# Substitutions in a minibinder against AF_1993

The target is the uncharacterized protein AF_1993 from Archaeoglobus fulgidus.

Target sequence: NYYYEANYDKELVAYDEGVFNDRVHFTSELLGPGTYRIIAGGTGIVEDIEIIDRSGNVVAKHEDTTNLLYGSSNSFVVRVNYAPPNPGEEYEATIEIYRYVEK

Starting binder: SRVRIVIKITADSTEEAWRLLEEILRFAKELARKLGIDEQYRVKIEDGRFEIEIWVEAEDPEVAEEFAKRLEQLAREIADQMGVKVEITIEVE

A model of the two together, with the target as the first chain:
Amino acid sequence: NYYYEANYDKELVAYDEGVFNDRVHFTSELLGPGTYRIIAGGTGIVEDIEIIDRSGNVVAKHEDTTNLLYGSSNSFVVRVNYAPPNPGEEYEATIEIYRYVEK
Amino acid sequence: SRVRIVIKITADSTEEAWRLLEEILRFAKELARKLGIDEQYRVKIEDGRFEIEIWVEAEDPEVAEEFAKRLEQLAREIADQMGVKVEITIEVE
């Protein structure tokens, strides 16, 4: 993360939080080309972070991290899928998306 | 046509790993621009290992393969000069 923190400013472009007891998802606005930090959190399970193109197709699915450094030359939408840790259990879900901009 | 390039970096220091990663990403962006193709990438850091995944999409599969070949060549050349180890996997989809 030093590379982007030292050379770029971070601009918060999406934030949300809530308390749920079932599967939910967060879907961002259409984001322009660039480099982003996508941080999904809370007390529930983050199942995946999906990258969706302008046509609505899932073009990438990230199941192995909740703090994703992602870049694209195209516009895209971020969708994060959450689940309760146990069936019906109440949980928190959070999402932060930052865009890196050159200083 | 879509090609996925995975570059795993093992270096003596975090600074060396980030420096190589920066060089690879800069080259990839410039090469994609020159070839007129789309790219996306992610960076993953796992306990002392840095991993760059780069995806490129091109109508002409030869262009996508040229991107991967030239990126691999550059990554290996810089890694050798820096004394850093890389493992490179190229997957054609």

Every structure and every effect on binding described here comes from computation, not from measurement.

## V43I

Q: The starting binder has no reliable position on the target. What happens when V43, in its second strand, becomes isoleucine?

A: Predicted affinity rises, and this variant becomes the parent, the design that receives further substitutions. I43 rests against target L69, and their backbones hydrogen-bond. The extra methyl group may help seat the strand in this setting.

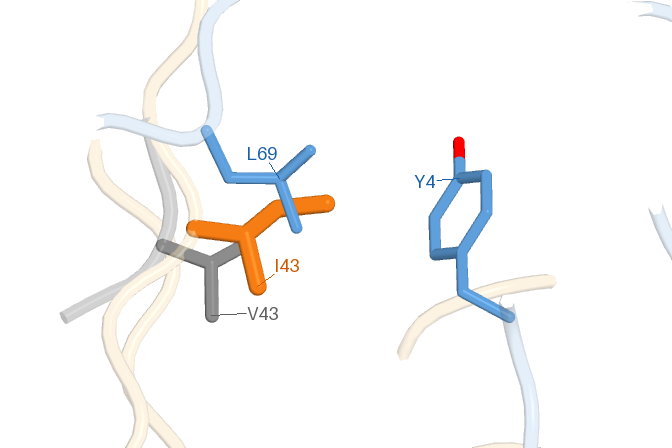
V43I beside target Y4 and L69, with the old side chain gray, the new one orange and target residues blue. These views use one predicted model apiece and draw its polar contacts as dashes; the text goes by what most predictions agree on, which may be fewer bonds.

## T14S and R42F

Q: Binder T14, in the first helix, has no lasting target contact. R42, in the second strand, hydrogen-bonds to target H62, touches L68 and forms a salt bridge with D64. What do serine and phenylalanine do here?

A: The calculation slightly disfavors them, so the parent stays. S14 makes no stable contact, while F42 lies against target A60, H62, L68 and Y70. Aromatic packing may partly repay the lost polar bonds.

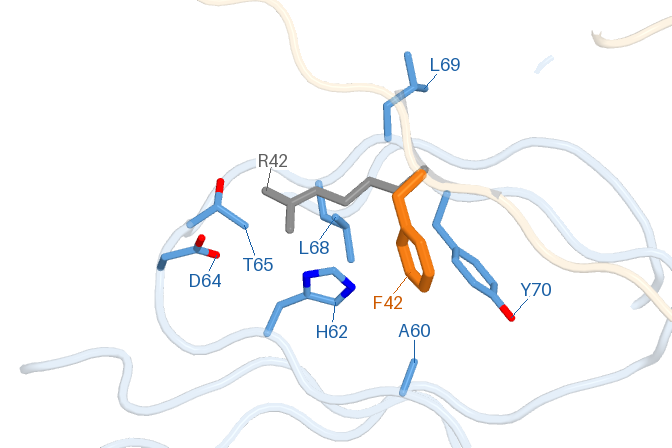
R42F near target A60, H62, D64, L68 and Y70.

## Q40L and I45N

Q: In the binder's second strand, Q40 hydrogen-bonds to target Y70, and I45 touches target N1. How do leucine and asparagine compare?

A: They are predicted to weaken binding and are dropped. The binder can no longer be placed reliably. Leucine's inability to make the side-chain bond to Y70 may matter, but either substitution could be responsible.

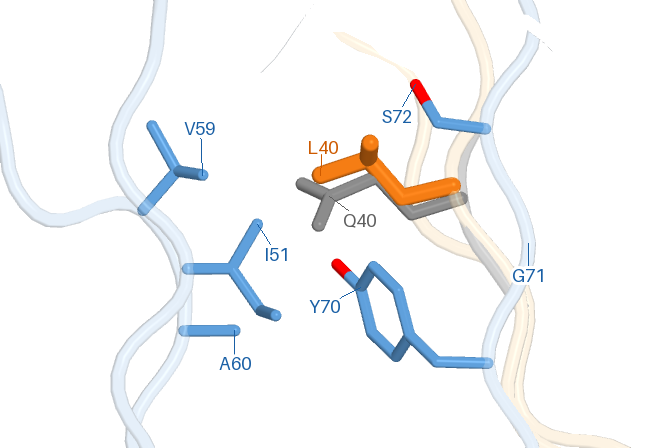
Q40L near target V59, Y70 and S72.

## T14V and I45Q

Q: What if binder T14, without a steady partner, becomes valine, while I45, against target N1, becomes glutamine?

A: Predicted affinity is about the same, and the parent stays. V14 finds no partner either, Q45 only grazes target N1, and binder I43 gains contact with target Y4. Close packing on N1 seems dispensable here.

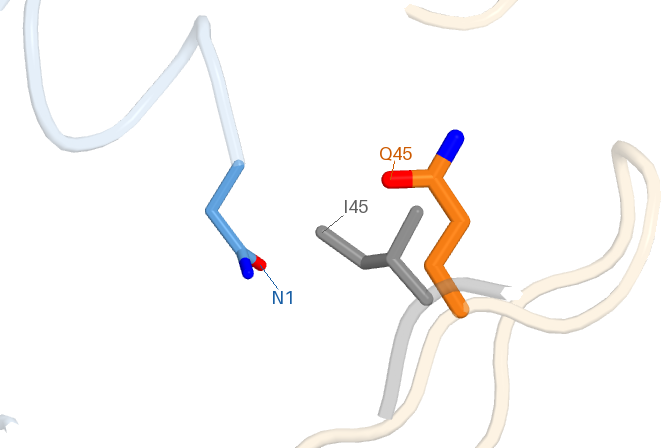
I45Q beside target N1.

## T14P and Q40R

Q: Binder T14 still lacks a partner, and Q40 bonds to target Y70. What follows from proline and arginine at these positions?

A: This variant is expected to be a stronger binder and becomes the parent. P14 and neighboring E15 now meet target Y3. R40 keeps a hydrogen bond to target Y70 and also reaches V59, although binder R2 loses its bond to the V59 backbone. Added packing at either site could explain the gain.

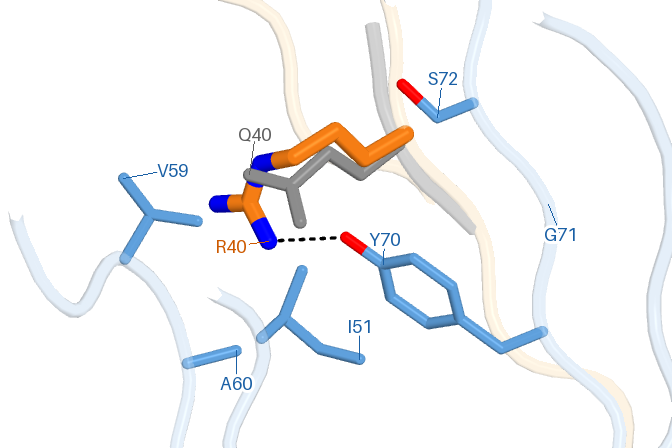
Q40R near target V59 and Y70.

## R42Q

Q: Binder R42 engages target H62, D64 and L68. What is the effect of glutamine in its place?

A: Predicted affinity falls sharply, so R42 stays. No dependable binding arrangement remains. Glutamine offers neither arginine's charge for D64 nor phenylalanine's broad packing surface, which probably explains the size of the loss.

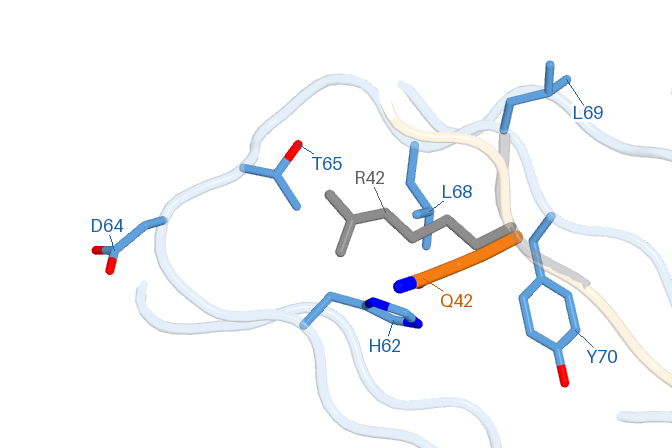
R42Q near target H62, D64 and L68.

## P14T and E22S

Q: In the binder's first helix, P14 rests on target Y3, and E22 brushes target N7 and Y8. How do threonine and serine fare?

A: The variant is far inferior by the score and is discarded. Its placement on the target is uncertain. The helix may have lost its hold, but earlier variants docked with T14, so removing proline need not be the whole cause.

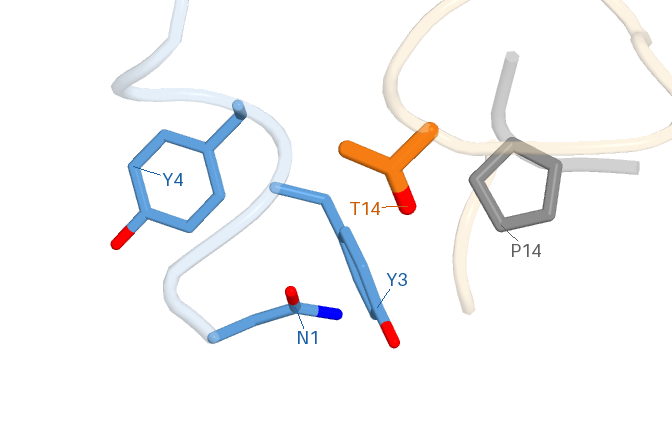
P14T near target N1, Y3 and Y4.

## E39H and W55Y

Q: Binder E39, in the second strand, bonds through its backbone to target S73. W55, in the third, skims target H62. What changes with histidine and tyrosine?

A: The calculation has no clear preference, and the parent stays. H39 preserves the backbone bonds, while Y55 has no lasting contact. The binder's helix trades contacts with target Y3 for N1 and Y2, and R40 loses its hydrogen bond to target Y70. These shifts may cancel out.

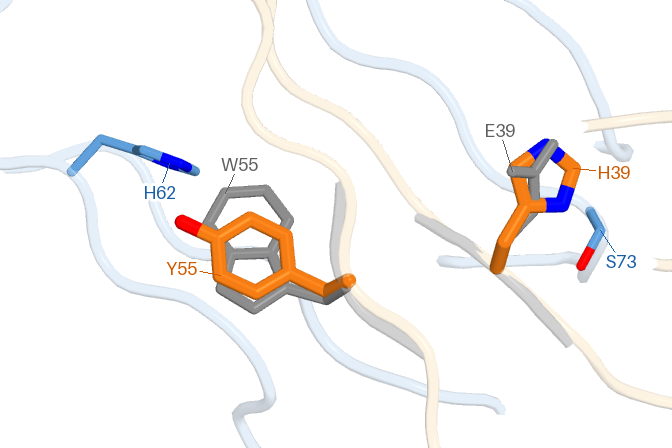
E39H and W55Y with target S73 and H62.

## E39L and R40Y

Q: Binder E39 pairs with target S73, and R40 contacts target V59 and Y70. What do leucine and tyrosine bring?

A: They are predicted to strengthen binding greatly, and both are carried forward. The L39 backbone bonds to target S72 as well as S73, and Y40 lies across target V59, Y70 and S72. Elsewhere, binder R2 regains its bond to V59, E22 bonds to target Y8, and Y41 meets target T35. A ring plausibly suits the largely nonpolar V59 and Y70 surface, though the two substitutions are not tested separately.

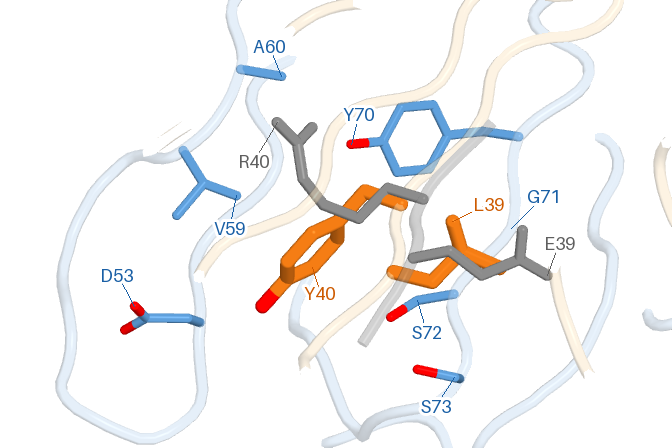
R40Y and E39L near target V59, Y70, S72 and S73.

## W18I and K29F

Q: In the binder's first helix, W18 spans target Y3, Y4, N7 and Y8, while K29 just reaches target T35. What happens with isoleucine and phenylalanine?

A: A weaker binder is expected, so neither is kept. I18 touches only Y3, and binder I45 and F50 lose contact with that residue. F29 settles against target S72 and S73. The likeliest cost is the loss of tryptophan's wide ring from the target helix.

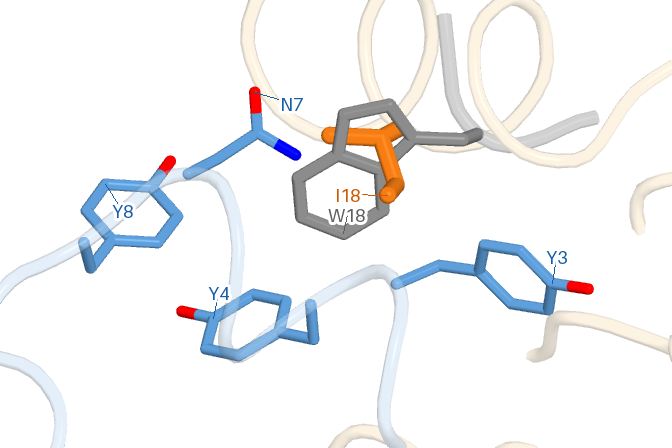
W18I beside target Y3, Y4, N7 and Y8.

## K29V and I43V

Q: Binder K29 grazes target T35, and I43 contacts target Y4 and L69. What if both become valine?

A: Predicted affinity hardly moves, and the parent stays. V29 brushes target S73. V43 loses Y4 but retains its packing and backbone bond with L69. Isoleucine's extra methyl may matter less now that other contacts hold the strand.

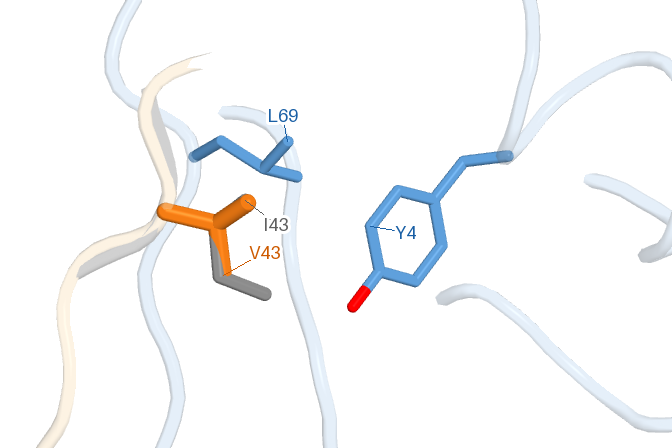
I43V beside target Y4 and L69.

## L39N

Q: Binder L39 bonds to target S72 and S73 through its backbone. What does asparagine do there?

A: The calculation strongly disfavors it, so L39 stays. The backbone bonds persist, leaving the result unexplained by local contacts. Farther away, binder W18 loses target Y3 and N7, I43 loses target Y4, and E22 approaches the like charge of target E102. Asparagine is a poor strand former and may shift how the binder sits.

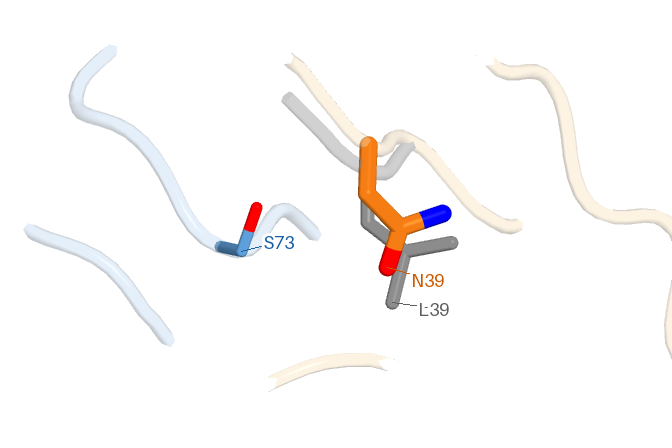
L39N beside target S73.

## K29L and D38F

Q: Binder K29 lightly touches target T35, and D38, in the second strand, hydrogen-bonds to target N74. How do leucine and phenylalanine compare?

A: The variant is roughly level by the score, and the parent stays. L29 skims target S73, and F38 leans on N74 without the hydrogen bond. Binder Y40 now bonds to N74, while W18 loses target N7 and Y8. Gains and losses appear to balance.

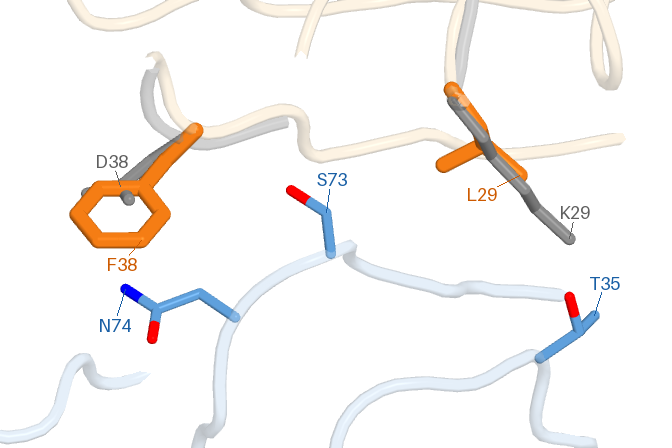
D38F and K29L near target T35, S73 and N74.

## R42T and I43M

Q: Binder R42 engages target H62, D64, L68 and Y70, while I43 sits against target Y4 and L69. What follows from threonine and methionine?

A: Predicted affinity falls steeply, and the parent is retained. M43 keeps isoleucine's contacts. T42 touches H62 and bonds to the L69 backbone, but gives up D64, L68 and Y70. Given the R42Q result, losing arginine is the more likely cause.

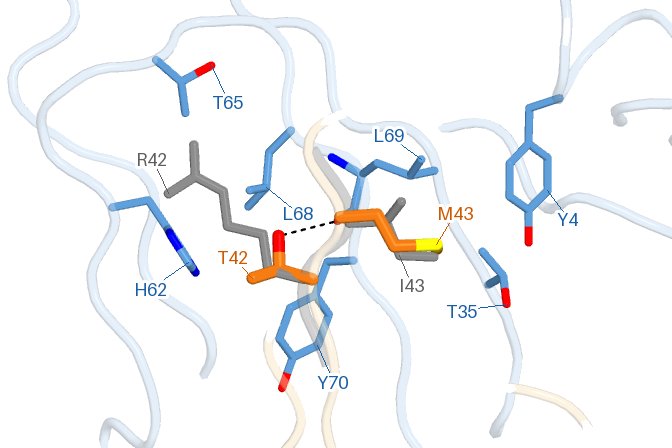
R42T and I43M near target Y4, H62, L68, L69 and Y70.

## The resulting design

The best design is the E39L and R40Y variant, predicted to bind far more strongly than the start. It differs from the starting sequence by T14P, E39L, Q40Y and V43I.

Final binder: SRVRIVIKITADSPEEAWRLLEEILRFAKELARKLGIDLYYRIKIEDGRFEIEIWVEAEDPEVAEEFAKRLEQLAREIADQMGVKVEITIEVE

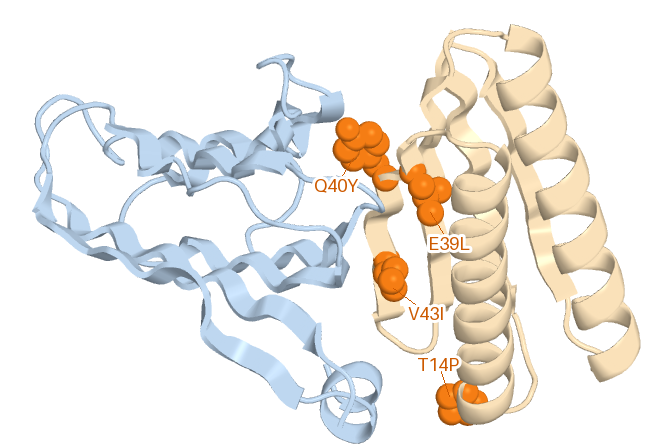
The final complex, with the target pale blue, the binder pale orange and side chains that differ from the start as orange spheres.

## What this target wants

The predictions favor a binder strand whose backbone, at positions 39, 41 and 43, pairs with target S73, G71 and L69. Along it, they prefer leucine at 39 together with tyrosine at 40, arginine at 42 for target H62 and D64, and a branched nonpolar residue at 43. Binder Y41 against target T35, and K44 in a salt bridge with target D64, also belong to the modelled interface but are never varied.

On the binder's helix, the favored arrangement has proline at 14 against target Y3, a large aromatic at 18 across the target helix, and glutamate at 22 bonded to target Y8. Binder positions 29, 38 and 55 appear more tolerant.

The calculation most clearly disfavors asparagine at 39 and glutamine at 42. Paired substitutions also argue against threonine at 42 and against shrinking W18 or E22.